Substitutions at the interface between a nanobody and a bacterial DUF2283 protein

The surface covered by the nanobody comprised one face of a helix, the neighbouring strands and a short acidic loop of the target, a bacterial DUF2283 domain-containing protein. The structures were computed, and every effect on binding was a judgement drawn from the modelled interface rather than a measurement.

Target sequence: MRISYDSGVDALYIRLLDGEYQCRTLRLTDEISLNIGPGEELVGIEVLDAKAVFGKTVIAERGGRGAAAVELAHQIVADARRNNL

Starting nanobody: QVQLVESGGGLVQAGGSLRLSCAASGSIDNFYAMGWYRQAPGKQRELVAAILSSGALIYADSVKGRFTLSRDNAKNTVYLQMNSLKPEDTAVYYCNVLTTKLYWGQGTQVTVSS

Co-folded model of the target and the binder:
């Protein structure tokens, strides 16, 4: 699992699978998109407005959709650590 | 492997209601999200609603307040109650389950006539 951040556009990328994949993007929310490989693998997660999505104060002010996006990202990261460790 | 079977689609007049069901035939002990996407001809597939394993709900803005997603934990089944249907809701509706892989149903047609 690799995590990268692009400060120029405030975007976070969580890469779950190593290797080159021809991915398609599947939008879950305005902020969260899934990168899906040719075998329907979850290759990565794109998070836009990452400071807002992961910022405790901003997330609390934005309400439920931001909280759900953070919860999803945390759940996937925690699961990846548990199963790949 | 997980297989998903949708049901409940059909033809309905504008302002009407439909209830979609999606049943998983395999064991889904470790999922991130279950829900519905839709695709109209010539358009990209878009999220309609999703429920996380925690129970948190996500709705597209276009359906919020009209559609309700619920889950029967005992049966690994999700339901989409669609009220106040509009012609722009016309699409093929796909159930999906997100794990380390993404699983899709075959789709069910919803047609809303004016």
């Amino acid at each position: 699992m690799r995590i990268s951040y692009d400060s120029g556009v405030d975007a976070l990328y969580i890469r779950l699978l190593d290797g080159e994949y021809q991915c398609r993007t599947l939008r879950l929310t305005d902020e969260i998109s899934l990168n899906i490989g040719p075998g329907e693998e979850l290759v990565g997660i794109e998070v836009l407005d990452a400071k807002a999505v992961f910022g405790k104060t901003v997330i609390a002010e934005r309400g439920g959709r931001g909280a759900a996006a953070v919860e999803l990202a945390h759940q996937i990261v925690a699961d990846a650590r548990r199963n790949n460790l | 492997q997980v297989q998903l079977v949708e049901s409940g689609g059909g033809l309905v007049q504008a302002g009407g209601s439909l209830r979609l069901s999606c049943a998983a035939s395999g064991s889904i002990d470790n999922f991130y999200a279950m829900g519905w996407y839709r695709q109209a001809p010539g358009k990209q597939r878009e999220l309609v609603a999703a429920i996380l394993s925690s129970g948190a709900l996500i709705y597209a803005d276009s359906v919020k307040g009209r559609f309700t997603l619920s889950r029967d934990n005992a049966k690994n089944t999700v339901y989409l109650q669609m009220n106040s249907l509009k012609p722009e809701d016309t699409a093929v509706y796909y159930c999906n389950v997100l794990t380390t892989k993404l699983y899709w149903g075959q789709g069910t047609q919803v047609t809303v006539s004016s």

Residues were numbered sequentially along each chain, not by an antibody scheme. In the starting model, the binder's CDR1 and CDR2 loops lay against the target helix around Leu72, while CDR3 ran alongside the target loop from Glu40 to Leu42. Binder framework residues covered target Leu26 and Leu28. All substitutions were in the binder, and each design was compared with its parent, the best design up to that point.

1. Leu98 was changed to Val and Lys101 to Leu, both in CDR3. Leu98 had packed against target Leu34 and Leu42, and Lys101 against target Glu40. The design was a poorer predicted binder and was set aside. Val98 reached only Leu34, Leu101 lay against target Glu41, and binder Leu102 exchanged target Leu26 for Leu42. Shortening a hydrophobic side chain and removing a positive charge beside an acidic loop could each have contributed.

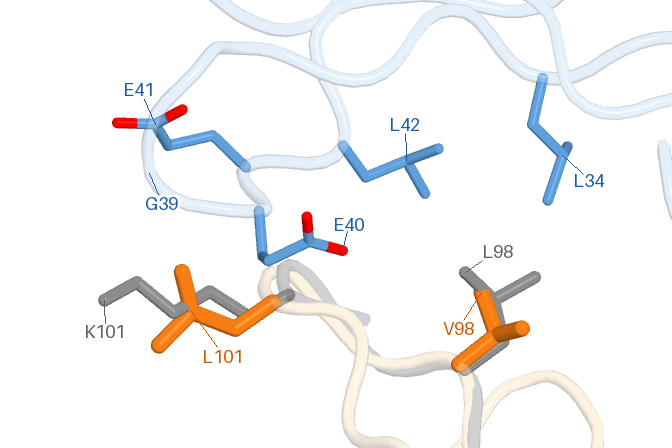
Leu98 to Val and Lys101 to Leu near target Leu34 and Gly39 to Leu42, with old side chains in gray, new ones in orange and target residues in blue. Throughout, dashed lines are the polar contacts of just the one model drawn; the discussion ignores those that don't recur across predictions.

2. Leu102 in CDR3 was changed to Ile. The leucine had touched target Leu26 and Ile36 and shared a backbone hydrogen bond with target Glu40. Predicted affinity was higher, and this design became the parent. Ile102 kept the bond and the Ile36 contact but packed on Glu40 instead of Leu26, while contacts shifted around binder Tyr32 and Ile58. Isoleucine's branched shape may have suited the extended backbone here, although the contacts offered no clear explanation.

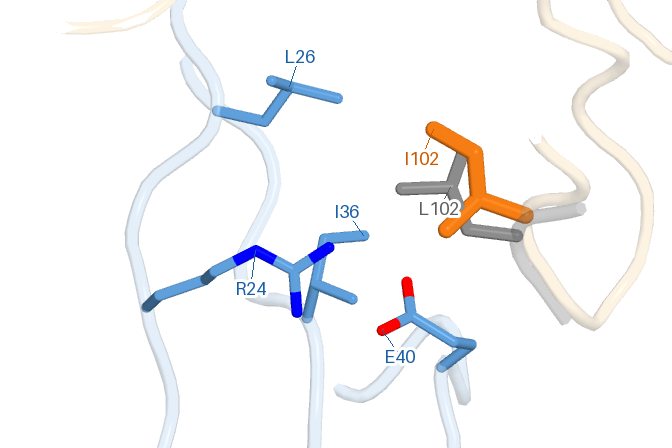
Leu102 to Ile beside target Arg24, Leu26, Ile36 and Glu40.

3. Ile102, which rested on target Ile36 and Glu40 and was bonded to the Glu40 backbone, was changed to Pro. The design ranked far lower, with no reliable placement on the target. Proline lacks an amide hydrogen and restricts the backbone, so it probably disrupted the pairing with the target loop.

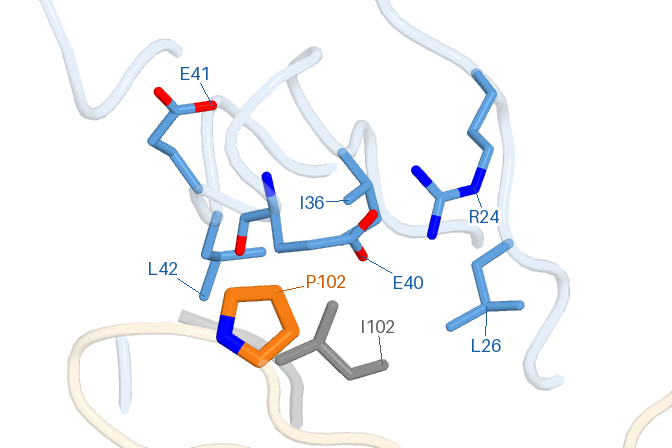
Ile102 to Pro, laid onto the parent's pose, near target Leu26, Ile36 and Glu40.

4. Ala56 was changed to Ser and Ile58 to Leu, both in CDR2. Ala56 had only grazed target Ala68 and Glu71, and Ile58 had packed on target Ala68 and Ala69. The pair was predicted to strengthen binding and was carried forward. Ser56 formed a hydrogen bond with Glu71 and Leu58 additionally reached target Arg65, though binder Tyr32 lost target Gln75. A small hydroxyl donor beside the carboxylate and broader coverage of the helix were both plausible causes.

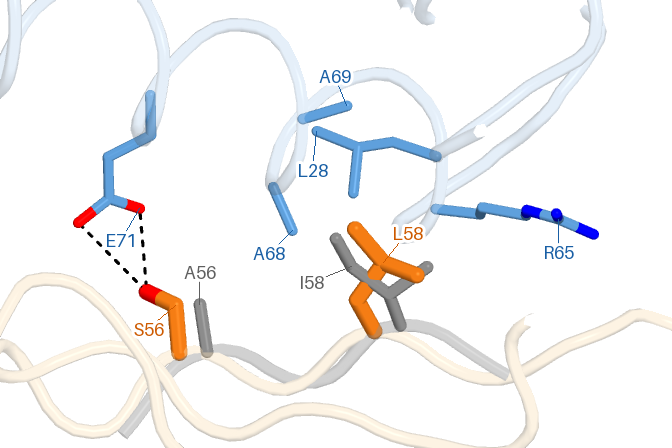
Ala56 to Ser and Ile58 to Leu near target Arg65, Ala68, Ala69 and Glu71.

5. Ser56 was changed to Tyr, Tyr59 to Glu and Ile102 to Tyr. They had respectively bonded to target Glu71, brushed target Arg65, and packed on target Ile36 and Glu40. This was a much poorer predicted binder, and its orientation was uncertain. Aromatic rings may have crowded sites that held smaller residues, but the three effects could not be separated.

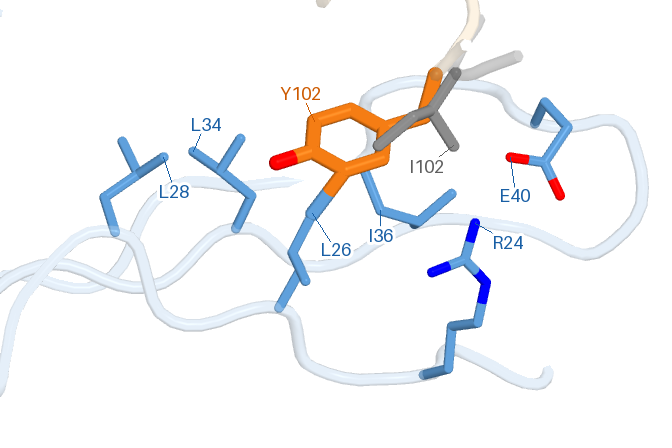
Ile102 to Tyr among target Leu26, Leu28, Leu34, Ile36 and Glu40.

6. Leu52 was changed to Ile, Ser53 to Asp and Thr100 to Leu. Leu52 had packed on target Glu71 and Leu72, Ser53 had lain just within reach of target Gln75, and Thr100 had shared a backbone hydrogen bond with target Leu42. Predicted affinity was far lower. Ile52 traded Glu71 for target Ala68, and Asp53 remained marginal. Leu100 kept the bond and reached target Leu85, while binder Lys101 lost target Glu40. The added hydrophobic contact evidently did not offset the other changes.

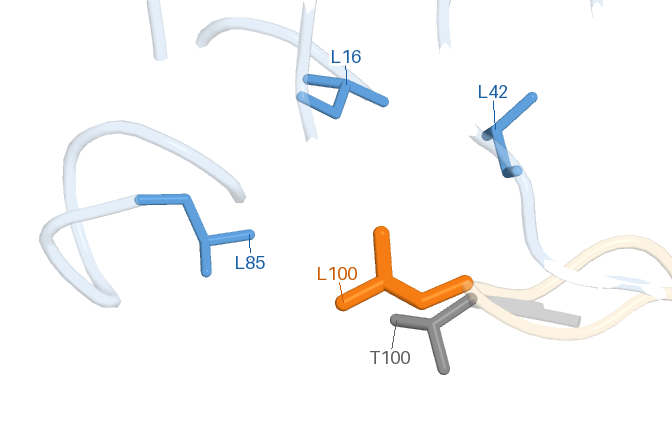
Thr100 to Leu near target Leu16, Leu42 and Leu85.

7. Leu52 to Ile and Ser53 to Asp were next made alone, replacing the residues that faced target Glu71, Leu72 and Gln75. They were predicted to impair binding severely, and no dependable complex emerged. The CDR2 pair was thus damaging even without Leu100. Asp53 may have been repelled by the acidic helix face, or Ile52 may have fitted it less well.

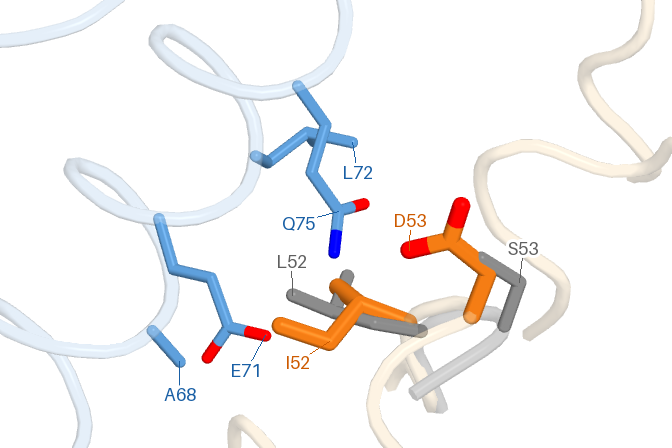
Leu52 to Ile and Ser53 to Asp, laid onto the parent's pose, near target Ala68, Glu71, Leu72 and Gln75.

8. Ser56, the hydrogen-bond partner of target Glu71, was changed to Glu, and Thr100, paired with the backbone of target Leu42, to Val. The design ranked far lower and could not be positioned with confidence. Glu56 would have replaced a donor with a like charge beside Glu71, a likely penalty, though Val100 may also have contributed.

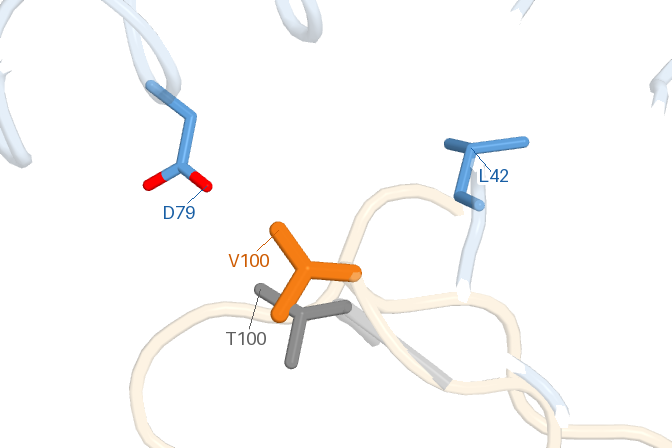
Thr100 to Val near target Leu42 and Asp79.

9. Tyr32 in CDR1 was changed to Arg and Ser54 in CDR2 to Gly. The tyrosine had packed on target Leu42, Leu72, Ile76 and Asp79 and hydrogen-bonded to Asp79, while the serine had bonded to target Glu71. The substitutions were predicted to weaken binding greatly. Arg32 only skimmed target Leu16 and Leu42, and Gly54 held no stable contact. Losing the ring's packing and both hydrogen bonds probably outweighed small gains elsewhere.

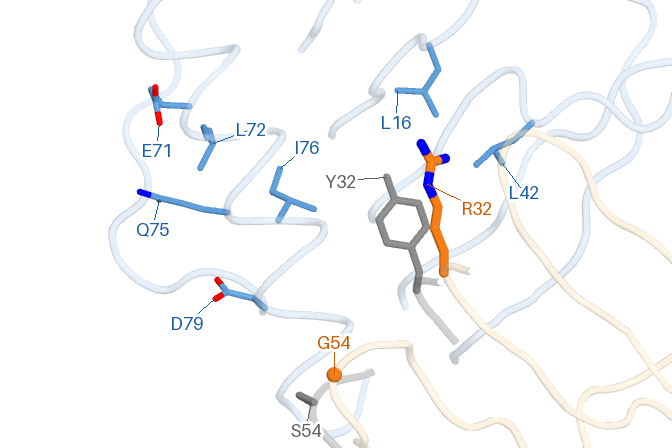
Tyr32 to Arg and Ser54 to Gly near target Leu42, Glu71, Leu72, Ile76 and Asp79.

10. Tyr32 was changed to Thr, Thr100 to Leu and Lys101 to Leu. Tyr32 had spanned target Leu42 and the helix, while the other two had met target Leu42 and Glu40 respectively. The result was a far poorer predicted binder with no trustworthy pose. Threonine was probably too short to stand in for the ring, but both leucines had also appeared in earlier unfavourable combinations.

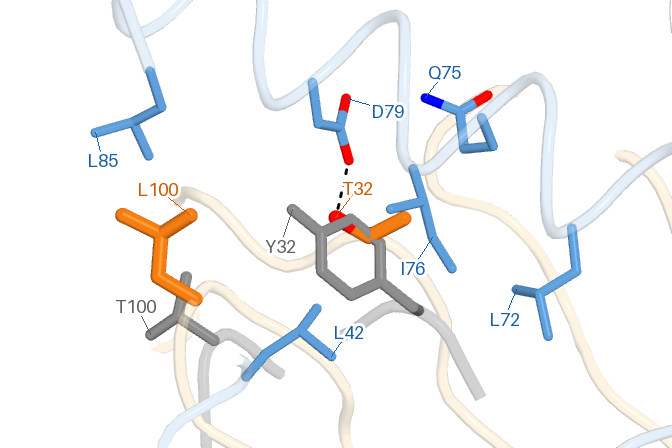
Tyr32 to Thr and Thr100 to Leu near target Leu42, Ile76, Asp79 and Leu85.

11. Leu52, which lay on target Glu71 and Leu72, was changed to Phe, and Ile102, which lay on target Ile36 and Glu40, to Val. Predicted affinity was much lower. Phe52 touched target Ala68 and Leu72 but not Glu71, and Val102 kept its backbone bond and Ile36 but no longer packed on Glu40. Binder Ser53 gained a bond to target Gln75, and binder Leu58 lost target Ala69. These modest shifts did not fully explain so large a decline.

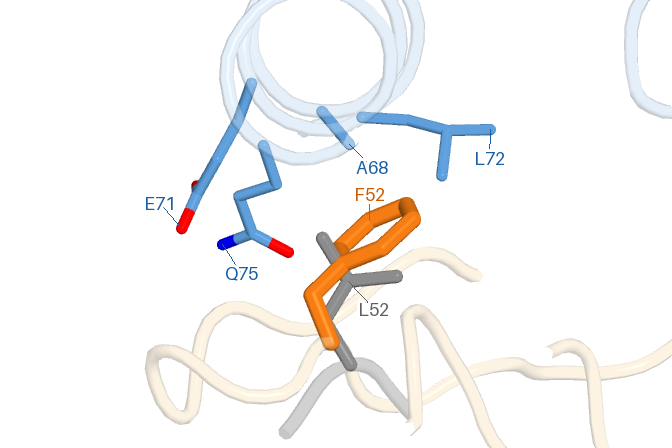
Leu52 to Phe near target Ala68, Glu71, Leu72 and Gln75.

12. Tyr59 in CDR2, which had only fringe contact with target Arg65, was changed to Arg. The design ranked about level with the parent, which was retained. Arg59 was equally peripheral, which probably explained the indifference.

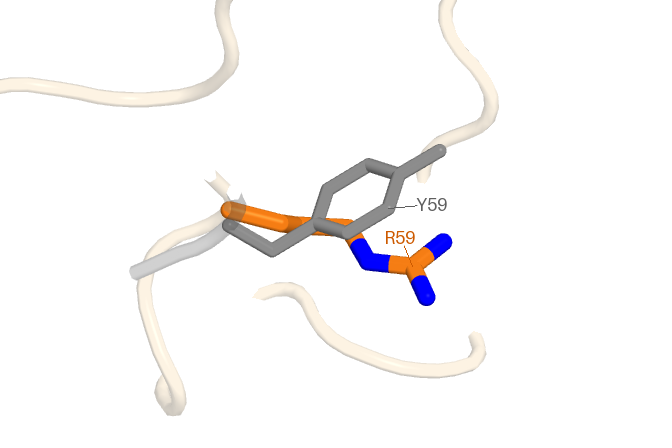
Tyr59 to Arg, with no target residue close enough to be drawn.

13. Tyr32 was changed to Phe and Leu98 to Ile. Tyr32 had bonded to target Asp79 and packed on the residues around it, and Leu98 had touched target Leu34 and Leu72 in this parent. The pair was predicted to impair binding heavily, and the model settled on no convincing arrangement. Phenylalanine lacks the hydroxyl for a side-chain bond to Asp79, and isoleucine branches closer to the backbone than leucine. Either difference could have been responsible.

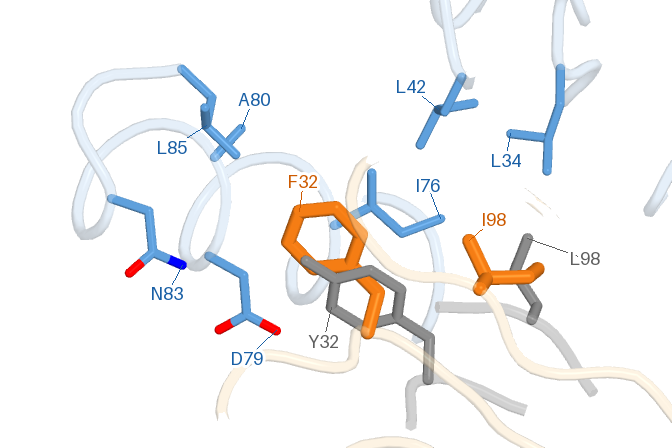
Tyr32 to Phe and Leu98 to Ile near target Leu34, Leu42, Ile76 and Asp79.

14. Thr99 in CDR3, scarcely in contact with target Leu42, was changed to Lys. Predicted affinity was essentially unchanged, and the substitution was not kept. Lys99 made the same slight contact, suggesting that this side chain pointed away from the interface.

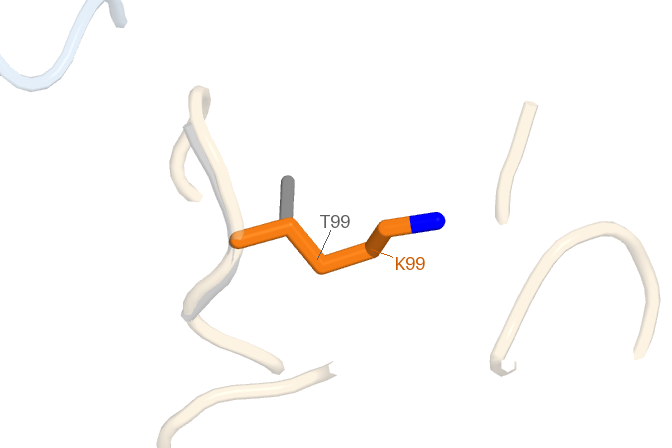
Thr99 to Lys, with no target residue near enough to be shown.

15. Ala33 was changed to Met, Tyr59 to Arg and Lys101 to Arg. Ala33 and Tyr59 had lightly touched target Leu72 and Arg65 respectively, and Lys101 had packed on target Glu40. The design was a better predicted binder and became the parent. Met33 reached target Leu28, which binder Leu47 no longer touched, and Arg101 hydrogen-bonded to the backbone of target Gly39. Binder Tyr32 regained target Gln75 and binder Tyr37 bonded to the backbone of target Arg27, while binder Leu98 lost Leu72. Since Arg59 had been neutral alone and remained peripheral, the gain probably came from methionine's hydrophobic reach, arginine's bond at position 101, or both.

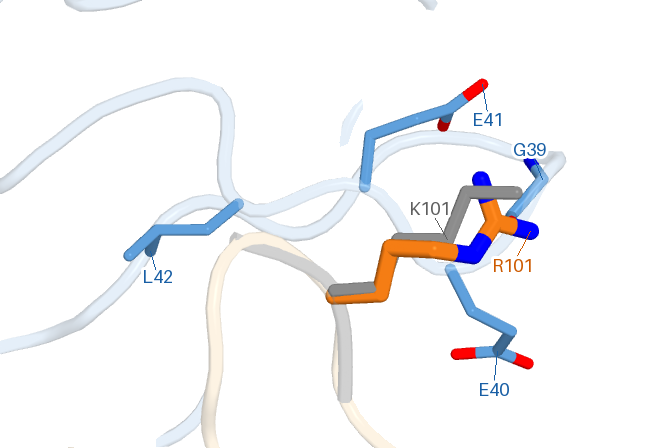
Lys101 to Arg beside target Gly39, Glu40, Glu41 and Leu42.

16. Leu52 was changed to Thr, Ser54 to Leu and Leu58 to Lys. Between them, the leucines had covered target Arg65, Ala68, Ala69, Glu71 and Leu72, and Ser54 had bonded to Glu71. The design ranked far lower and adopted a different pose. Thr52 met target Leu48, Leu54 met target Thr25 and Arg27, and Lys58 touched target Val9 and formed a salt bridge with target Asp49. Reversing the pattern of polar and hydrophobic side chains probably cost CDR2 its match to the helix.

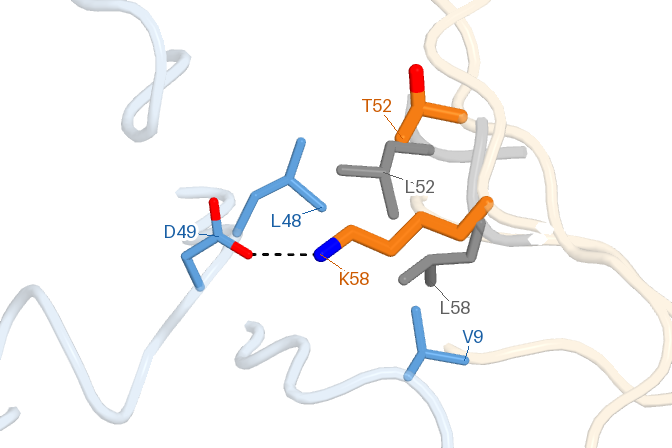
Leu52 to Thr and Leu58 to Lys near target Val9, Leu48 and Asp49, with the old binder laid onto the new pose.

17. Ser56, bonded to target Glu71, was changed to Gly, and Arg59, at the margin of target Arg65, was returned to Tyr. The design was predicted to weaken binding and was not adopted. Gly56 made no lasting contact and Tyr59 stayed marginal, although binder Met33 gained target Leu72 and binder Leu47 regained target Leu28. Because Tyr and Arg had earlier been interchangeable at position 59, the loss of the serine was the likelier cause.

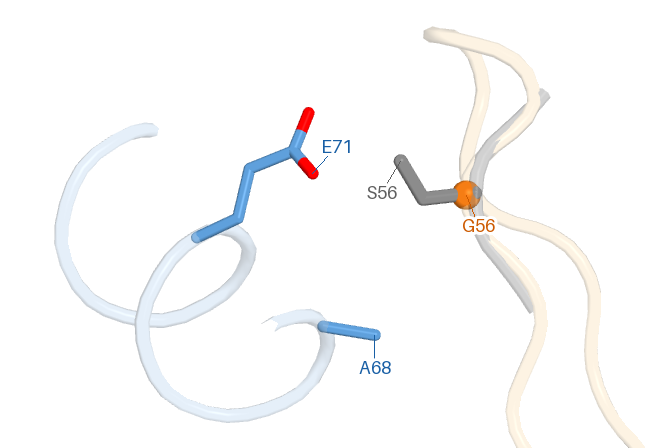
Ser56 to Gly near target Ala68 and Glu71.

The best design overall was design 15, which ranked far higher than the starting nanobody and had a confidently predicted interface. It carried Ala33 to Met, Ala56 to Ser, Ile58 to Leu, Tyr59 to Arg, Lys101 to Arg and Leu102 to Ile.

Final nanobody: QVQLVESGGGLVQAGGSLRLSCAASGSIDNFYMMGWYRQAPGKQRELVAAILSSGSLLRADSVKGRFTLSRDNAKNTVYLQMNSLKPEDTAVYYCNVLTTRIYWGQGTQVTVSS

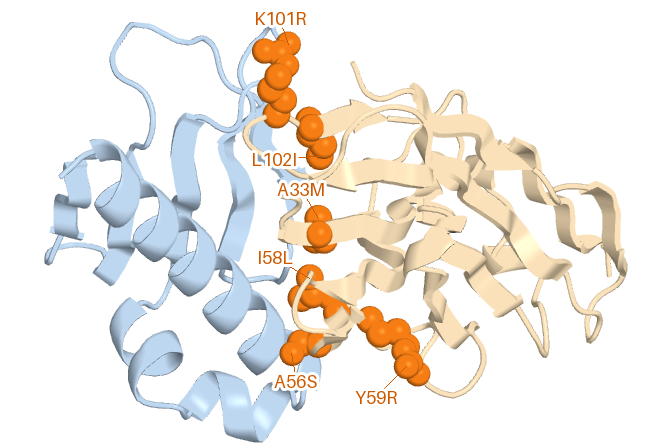
The final complex, with the target in pale blue, the binder in pale orange and side chains that differ from the start as orange spheres.

Against the target helix, the predictions favoured a binder with Tyr32 covering Leu72 and Ile76 and bonding to Asp79, leucines at positions 52 and 58 lying over Ala68, and small hydroxyl donors at positions 54 and 56 facing Glu71. Against the strands, they favoured hydrophobic side chains, with binder Met33 on target Leu28, Leu98 on target Leu34, Ile102 on target Ile36, and the untested framework residues Tyr37 and Trp104 on target Leu26. Along the acidic loop, the preferred binder paired its backbone at positions 100 and 102 with target Leu42 and Glu40 and offered Arg101 to target Gly39. Binder positions 59 and 99 tolerated the basic residues tried.

The predictions disfavoured proline at binder position 102, acidic residues near target Glu71, added aromatic bulk at binder positions 52, 56 and 102, and replacement of Tyr32, Leu52, Leu98 or Thr100. Apart from the proline, these cautions rested on combined substitutions and were less certain for any one residue.